User: The target is a Rha family transcriptional regulator from Alteromonas, possibly just one domain of it, and the binder is an 86-residue minibinder.
Target sequence: MKTKKCSIELKNLHKLDDAMREFSRSARLDLEAPRIGTTANVLRNKLNPDQEFHKLSLLETVNLSANTGDMSLFHAALSMLGYDCHKVNDGPSAEQLISQVLHSASASGKVTALFDQANEDQHIDEDERNSLIKATEEAIQKLQSLRSSLFKKELA
Starting binder, the first baseline: GDDDDDEDEERFLEFLRENADDDEDFFKKLKGYIKDLFTEAIAFLSDLLEVLLEGEFNEETREEFMRDFDRYMDRAMSLLRFLRRR

Co-folded model of the target and the binder:
């Protein structure tokens, strides 16, 4: 950012504390704590907002969220900042991409077919020119959609 | 980045018009150019289809296909802009 930064005013100051208490109550801490390299007692203390000497790190919060599938800690933290979070789309399947490739090839082939038809009298009239423009636009739109889908494709 | 490439493509299309013997010759040359452009697109799509069907699409191949897409899209948009000027 080339301009000056402004501070963000916090909102809903109790939301994270409440989310930490609920997470501690509802999650199986005996199962989750070893998965992030700690003990249930230490994790319980880290999730206790009244505890001054135990704090949950950002990385621990990411790992807890990933392991449980529970985004409540991040929703609460972001809500305090006036933000929200949503799951990003996984992108198209391989089958959807294959269909888009075939449709793009068909649209591209239609451009050449229409141009061959227009060439039969060795003249392009206004209707034929407009048809070629429309076919070219359609082919470009299919290719643009395919490009966007390829960019979004999740890779294993 | 590709502003010079777009200008070169449009100048080439104008060159075809200026160097045609008559309208029939211009149309024949333009037909060849359009056919070549979209035949190249179909060949590119065939290669992409093969990679997708074999399960070989990875980050390196994605980057290669995306560069090819950008090159082709710039050429096709230049052609469309040329056709619309008439």
């Amino acid at each position: 950012m080339k301009t000056k930064k402004c501070s963000i005013e916090l909102k809903n100051l109790h939301k994270l504390d409440d989310a930490m208490r609920e997470f501690s109550r509802s999650a199986r801490l005996d199962l989750e704590a070893p998965r992030i390299g700690t003990t249930a007692n230490v994790l319980r203390n880290k999730l206790n907002p009244d505890q001054e000497f135990h704090k949950l790190s950002l990385l621990e919060t990411v790992n807890l969220s990933a392991n449980t599938g529970d985004m409540s800690l991040f929703h609460a933290a972001l809500s305090m900042l006036g933000y929200d979070c949503h799951k990003v789309n996984d992108g198209p399947s391989a089958e959807q991409l294959i269909s888009q490739v075939l449709h793009s090839a068909s649209a591209s082939g239609k451009v050449t077919a229409l141009f061959d038809q227009a060439n039969e009298d060795q003249h392009i009239d206004e209707d034929e020119r407009n048809s070629l423009i429309k076919a070219t636009e359609e082919a470009i739109q299919k290719l643009q959609s395919l490009r966007s889908s390829l960019f979004k494709k999740e890779l294993a | 980045g590709d502003d010079d490439d777009d200008e070169d493509e449009e100048r080439f299309l104008e060159f075809l018009r200026e160097n045609a013997d008559d309208d029939e010759d211009f149309f024949k040359k333009l037909k060849g150019y359009i056919k070549d452009l979209f035949t190249e697109a179909i060949a590119f799509l065939s290669d992409l289809l093969e990679v997708l069907l074999e399960g070989e699409f990875n980050e390196e191949t994605r980057e290669e296909f995306m560069r090819d897409f950008d090159r082709y899209m710039d050429r096709a948009m230049s052609l469309l802009r040329f056709l619309r000027r008439r």
Every structure and effect discussed here is computed, the effects coming from the interface score of a structure prediction model, and no experiment has confirmed any of it. Trial 1 is L30K, in the binder's helix 2. Hypothetically, would L30K make this binder better or worse at binding the target, as predicted?

Reply: Neither better nor worse, by the prediction. L30 has no steady contact with the target in the baseline, and K30 has none either. Nearby, the binder's L80 and R84 pick up packing on the target's I133, while R86 comes close to R129, which carries the same charge. A side chain that touches little probably has little to lose, even when a greasy one becomes charged. The baseline stays as it was.

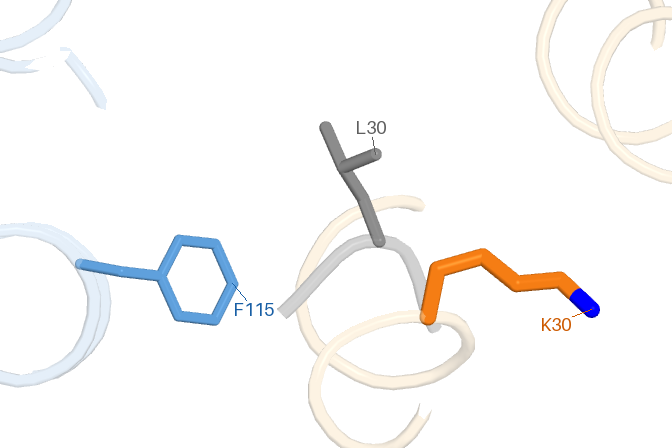
Close-up of L30K, with the old side chain in gray, the new one in orange and the target's F115 in blue. Each close-up shows one of several predicted models, with close polar atoms joined by dashes; only those that persist from model to model count as bonds in the text.

User: Trial 2 is F69D, in helix 3. Does the variant retain, exceed or fall short of the baseline's predicted binding?

Reply: It falls far short of it. F69 lies against the target's L143, L146, R147 and L150, a mostly greasy patch. With D69, the model no longer places this side chain with any confidence. Aspartate is small and charged, so it likely cannot replace an aromatic ring among leucines, even with R147 close by. The mutation is dropped.

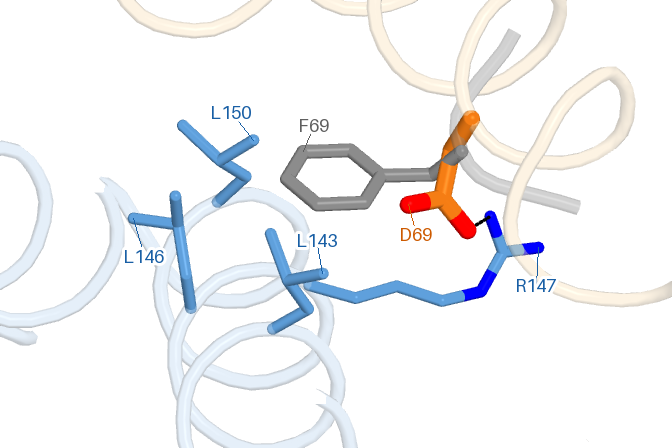
Close-up of F69D beside the target's L143, L146, R147 and L150.

User: Trial 3 is M66E, also in helix 3. Which direction does predicted binding move?

Reply: Nowhere; it stays flat. M66 packs on the target's R147, L150 and F151. E66 gives up L150, keeps F151 and forms a salt bridge with R147. Around it, R62 and F69 gain contact with F151, while L52 loses I98 and F57 loses K153 and L155. The new charge pairing may roughly pay for the lost greasy contact. The baseline keeps M66.

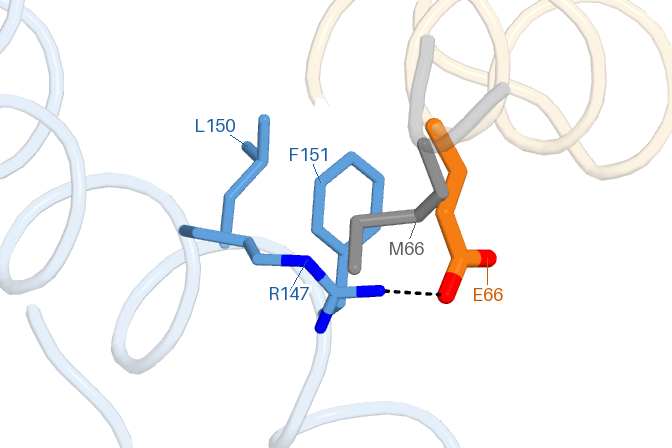
Close-up of M66E beside the target's R147, L150 and F151.

User: Trial 4 is R62Y, near the start of helix 3. Would the variant be a stronger or a weaker predicted candidate for binding the target?

Reply: Neither; it seems equivalent. R62 hydrogen-bonds to the backbone of the target's L150, F151 and K153 and packs on L155. Y62 loses those hydrogen bonds and instead packs on L150, F151 and E154. Some neighboring contacts go too, including those of F57 and E59 with L155. Aromatic packing perhaps stands in for the lost polar contacts. R62 stays.

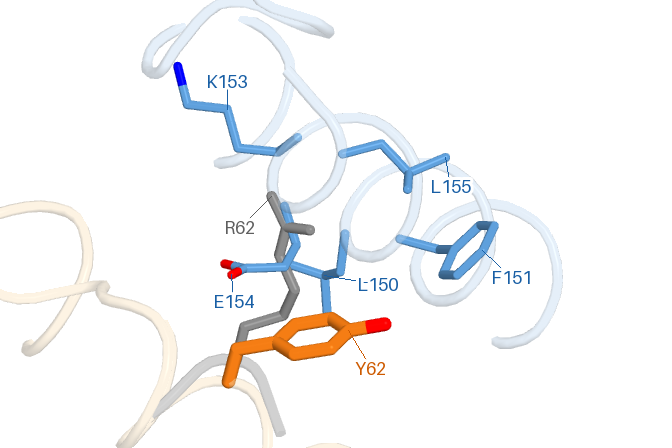
Close-up of R62Y beside the target's L150, F151, K153, E154 and L155.

User: Trial 5 is L83F, toward the end of helix 3. What's its predicted effect on binding?

Reply: Positive. L83 packs on the target's I133, and F83 keeps that contact while adding T136. Farther away, E24 packs on H123 and K28 hydrogen-bonds to the backbone of Q122. The larger aromatic side chain probably covers more of the target's surface here, though the distant gains may contribute as well. L83F is carried forward, so the baseline now has F83.

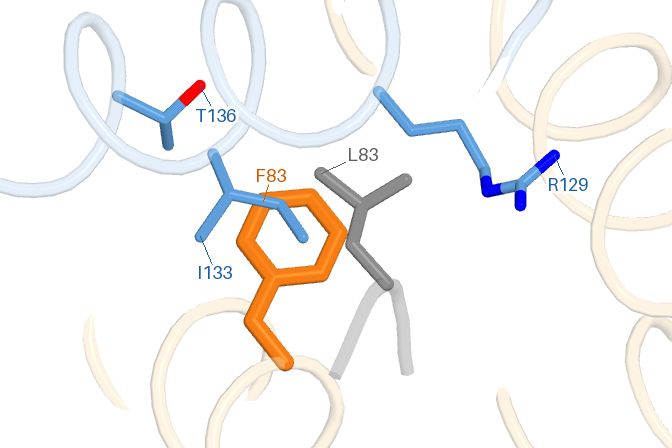
Close-up of L83F beside the target's R129, I133 and T136.

User: Trial 6 puts R84K on that new baseline, right next to F83. Does predicted binding rise?

Reply: No, it falls. R84 forms a salt bridge with the target's E137, and K84 keeps it and even packs on the same residue. So the contacts at this position don't explain the drop. The visible losses are at a distance: E24 no longer touches I124 or hydrogen-bonds to its backbone, and K28 loses its hydrogen bond to the backbone of Q122. Those may be part of the cost. R84 is kept.

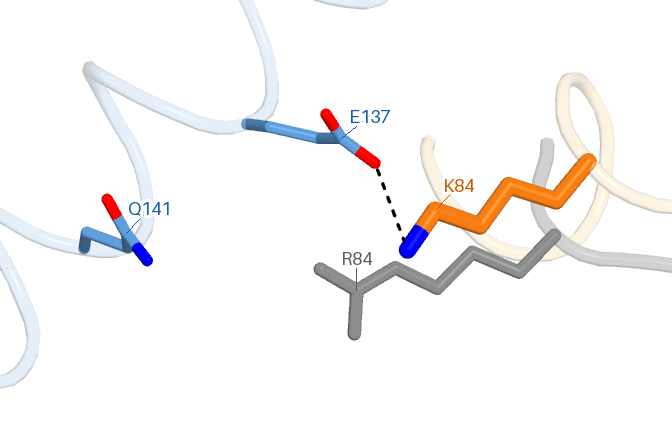
Close-up of R84K beside the target's E137 and Q141.

User: Trial 7 is L80F, one helical turn before R84. Hypothetically, is the binder predicted to become better or worse at binding the target?

Reply: Worse. L80 packs on the target's E137 and I140, and F80 lists the same two partners. Again the local contacts leave the result unexplained, while E24 and K28 lose their contacts with I124 and Q122. One possibility is that the bulkier ring fits less comfortably in this spot. L80 remains in the baseline.

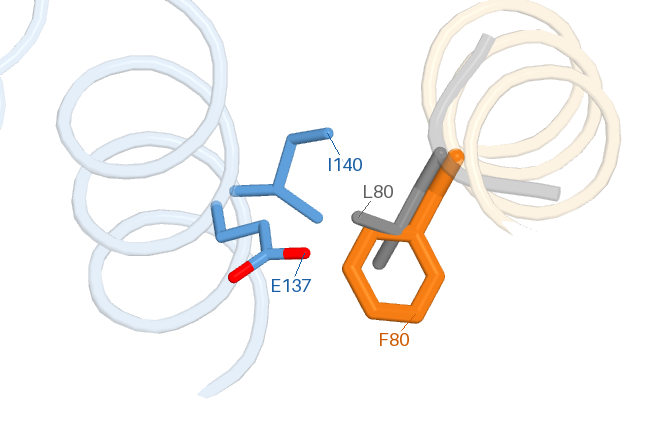
Close-up of L80F beside the target's E137 and I140.

User: Trial 8 returns to position 66 with M66Y. Does the variant retain, exceed or fall short of the baseline's predicted binding?

Reply: It falls far short of it. M66 reaches the target's R147, L150 and F151, but Y66 holds on to F151 alone. E24 also loses its contacts with H123 and I124. Glutamate gave up L150 here too, yet it paired its charge with R147; tyrosine has no such charge to offer, which may be why it fares worse. M66 stays.

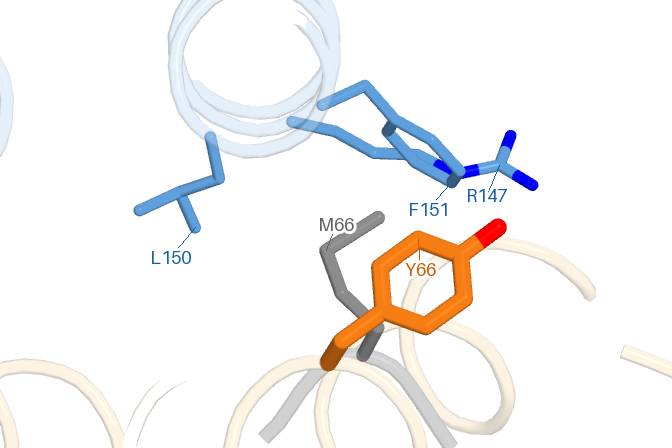
Close-up of M66Y beside the target's R147, L150 and F151.

User: Trial 9 is I34F, in helix 2. Which direction does predicted binding move?

Reply: Downward. I34 packs on the target's F115, and F34 keeps that and adds T136. There are other gains: M73 and M77 reach I140, and L80 reaches T136. Against them, E24 loses H123 and I124. The contact list looks richer at position 34, so it doesn't account for the fall; the extra bulk may simply be hard to accommodate. I34 is retained.

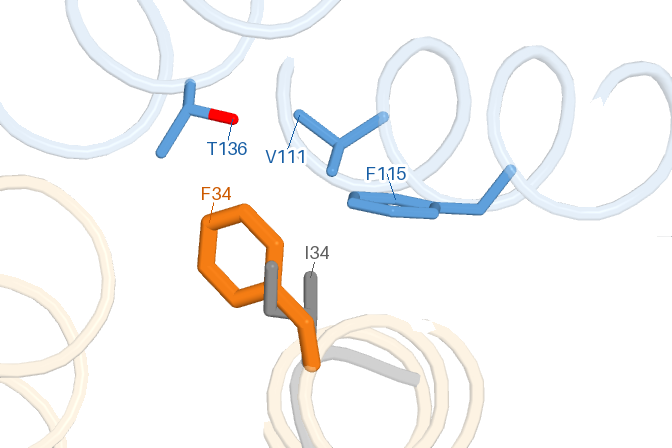
Close-up of I34F beside the target's V111, F115 and T136.

User: Trial 10 is F69Y, which keeps a ring at position 69. Would this be a stronger or a weaker predicted candidate?

Reply: Weaker, it seems, and by a wide margin. F69 packs on the target's L143, L146, R147 and L150. Y69 keeps L143 and R147, gains Q144, and loses L146 and L150. E24 shifts from H123 and I124 to Q122, and F27 and L30 gain contacts of their own. The added hydroxyl is polar, and it probably sits poorly in a patch this greasy. F69 stays.

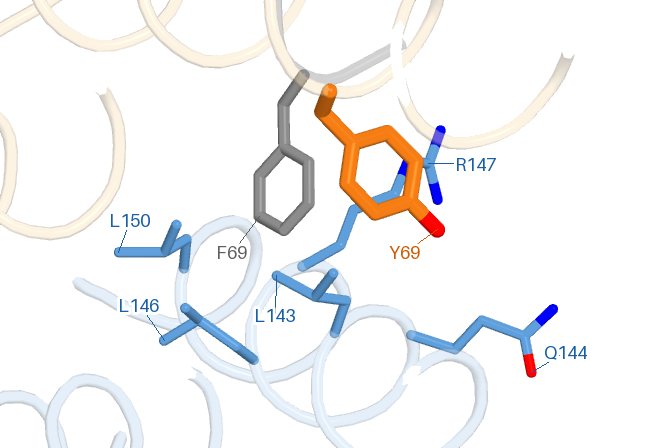
Close-up of F69Y beside the target's L143, Q144, L146, R147 and L150.

User: Trial 11 is Y72S, in the middle of helix 3. What's the predicted effect on binding?

Reply: Positive. Y72 packs on the target's L143, whereas S72 has no steady contact at all. Elsewhere, L30 now packs on F115, K31 forms a salt bridge with D116, and E24 trades H123 and I124 for Q122. The small side chain may let the helices settle into a better fit, but the lost contact alone would not suggest a gain. Y72S is carried forward, and the baseline is now L83F/Y72S.

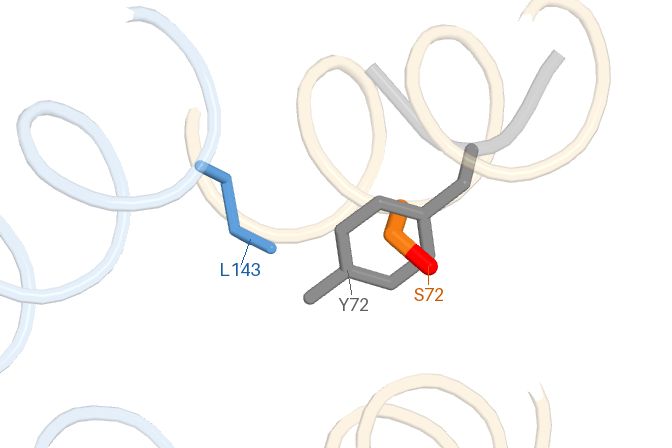
Close-up of Y72S beside the target's L143.

User: Trial 12 is M66L, made on L83F/Y72S. Does predicted binding rise?

Reply: No, it falls. M66 touches the target's R147, L150 and F151, but L66 keeps only R147. F69 picks up L150, while I42 loses A105 and L48 loses L146. Leucine is just as greasy as methionine but shorter, so reach is a likely part of the problem. M66 is kept.

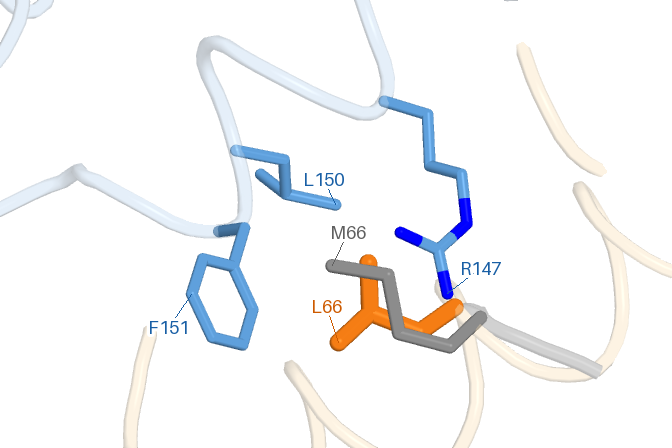
Close-up of M66L beside the target's R147, L150 and F151.

User: Trial 13 is F27P, near the start of helix 2. Hypothetically, would it make the binder better or worse at binding the target, as predicted?

Reply: Much worse. F27 packs on the target's I124, and P27 has no steady contact. E24 also loses Q122, and I42 loses A105. Proline lacks the broad aromatic ring that covers I124, which probably accounts for some of the damage. F27 remains.

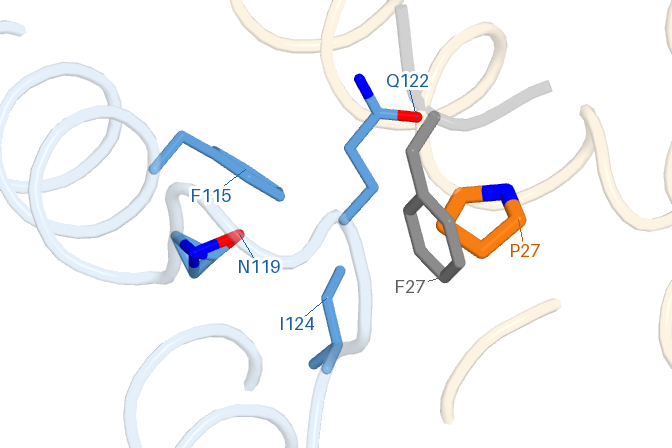
Close-up of F27P beside the target's F115, N119, Q122 and I124.

User: Trial 14 is G1S, at the very first residue, in a loop. Does the variant retain, exceed or fall short of the baseline's predicted binding?

Reply: It retains it. Neither G1 nor S1 makes steady contact with the target, and no other contact changes. A small swap away from the interface probably has little to act on. The baseline is unchanged.

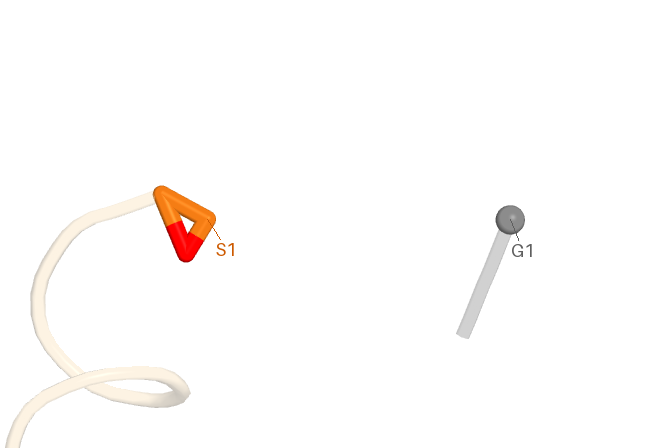
Close-up of G1S, with the old binder laid onto the new pose and no target residue close enough to be drawn.

User: Trial 15 is F38M, in helix 2. Which direction does predicted binding move?

Reply: Sharply downward. F38 packs on the target's S108 and V111. The model cannot settle on a position for M38 against the target. Methionine is greasy too, but it has no aromatic ring, and the ring may be what fills this site. F38 stays.

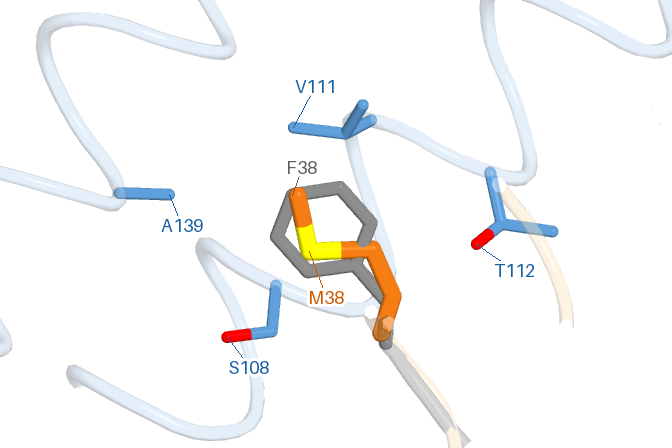
Close-up of F38M beside the target's S108, V111, T112 and A139.

User: Trial 16 is F27K, back near the start of helix 2. Would it be a stronger or a weaker predicted candidate?

Reply: Weaker, it seems, and by a large step. K27 gives up packing on the target's I124 for a hydrogen bond to the backbone of Q122. Contacts are also lost between E24 and Q122, I42 and A105, and R84 and I133. As with proline, the aromatic cover over I124 is gone, and one polar contact probably doesn't repay it. F27 is kept.

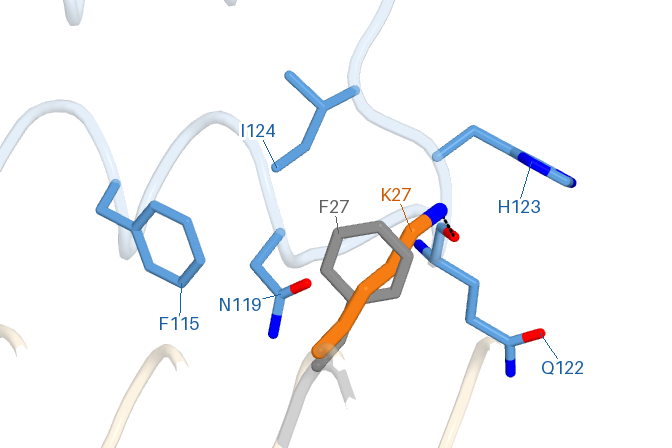
Close-up of F27K beside the target's F115, N119, Q122, H123 and I124.

User: Trial 17 is F38Y, which differs from F38 by a single hydroxyl. What's the predicted effect?

Reply: Negative, and strongly so. F38 packs on the target's S108 and V111, but the model offers no dependable placement for Y38. The ring is still there, so the polar hydroxyl is the likely trouble. F38 stays.

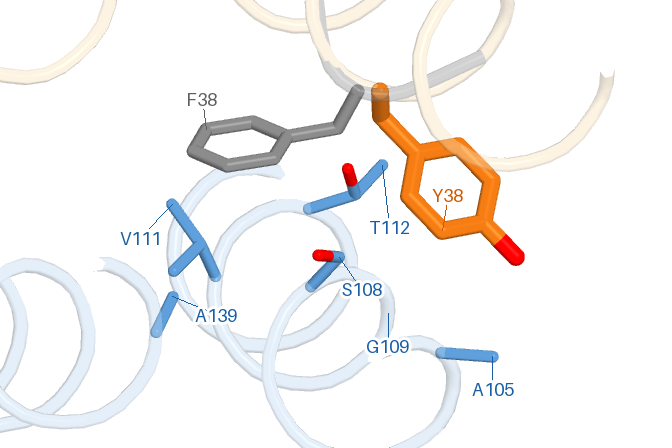
Close-up of F38Y beside the target's A105, S108, G109, V111, T112 and A139.

User: Trial 18 is A76L, in helix 3. Does predicted binding rise?

Reply: No, it falls a long way. A76 packs on the target's I140, and L76 does too. K31, L49 and R62 gain contacts, while I42 loses A105, L48 loses L146 and L52 loses K153. The larger side chain may push the helix off its best seat, costing contacts elsewhere. A76 is kept.

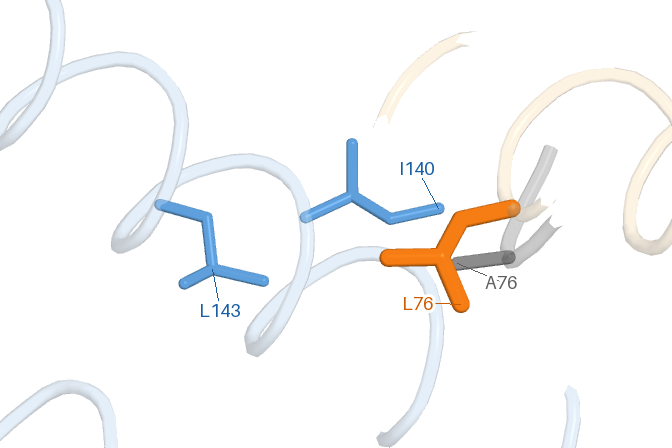
Close-up of A76L beside the target's I140 and L143.

User: Which design is the overall best, then?

Reply: L83F/Y72S, which is predicted to bind far better than the starting design.
Final sequence: GDDDDDEDEERFLEFLRENADDDEDFFKKLKGYIKDLFTEAIAFLSDLLEVLLEGEFNEETREEFMRDFDRSMDRAMSLLRFFRRR

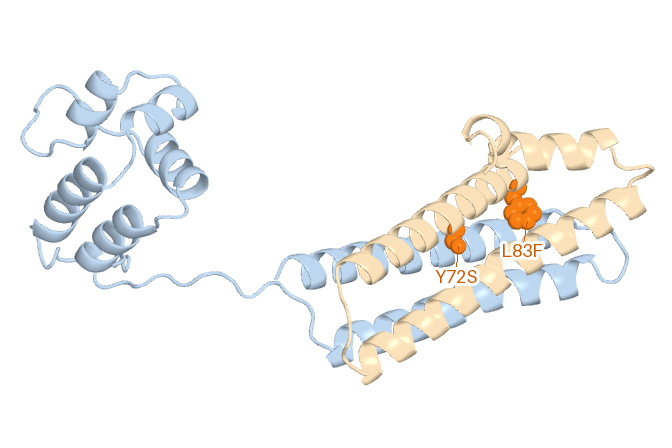
The whole final complex, with the target in pale blue, the binder in pale orange and the side chains that differ from the start as orange spheres.

User: So what does this target want from a binder?

Reply: The predictions favor two helices that lay greasy side chains along the target's helical surface. F69, against L143, L146 and R147, and F38, against S108 and V111, should stay phenylalanine: every replacement tried, including tyrosine, is predicted to be far worse. F27 should keep its aromatic cover over I124, since neither proline nor lysine replaces it.

Position 66 favors a side chain that reaches R147 and F151. Methionine does this best in the predictions; glutamate held level in the starting design, while leucine and tyrosine lost ground. Position 83 favors phenylalanine over leucine, near I133. Size matters elsewhere: A76 should stay small, and I34 and L80 are predicted to do worse as phenylalanine. Serine is favored over tyrosine at 72, for reasons the contacts only partly show.

Charges help at the edges. R84 pairs with E137, and arginine is preferred there to lysine, though the contacts don't say why. K31 and K35 pair with D116, and D70 with R147, but none of these three was varied. Nor were L45, L48, L49 and L52, which line the greasy center of helix 2, so their importance is inferred from contacts alone.

What to avoid is a polar or charged group facing the leucines around F69, lost aromatic cover at 27 or 38, and added bulk where the helices already sit close. Positions 1, 30 and 62 look more forgiving, though 30 and 62 were tested only in the starting design, and L30 has since gained contact with F115.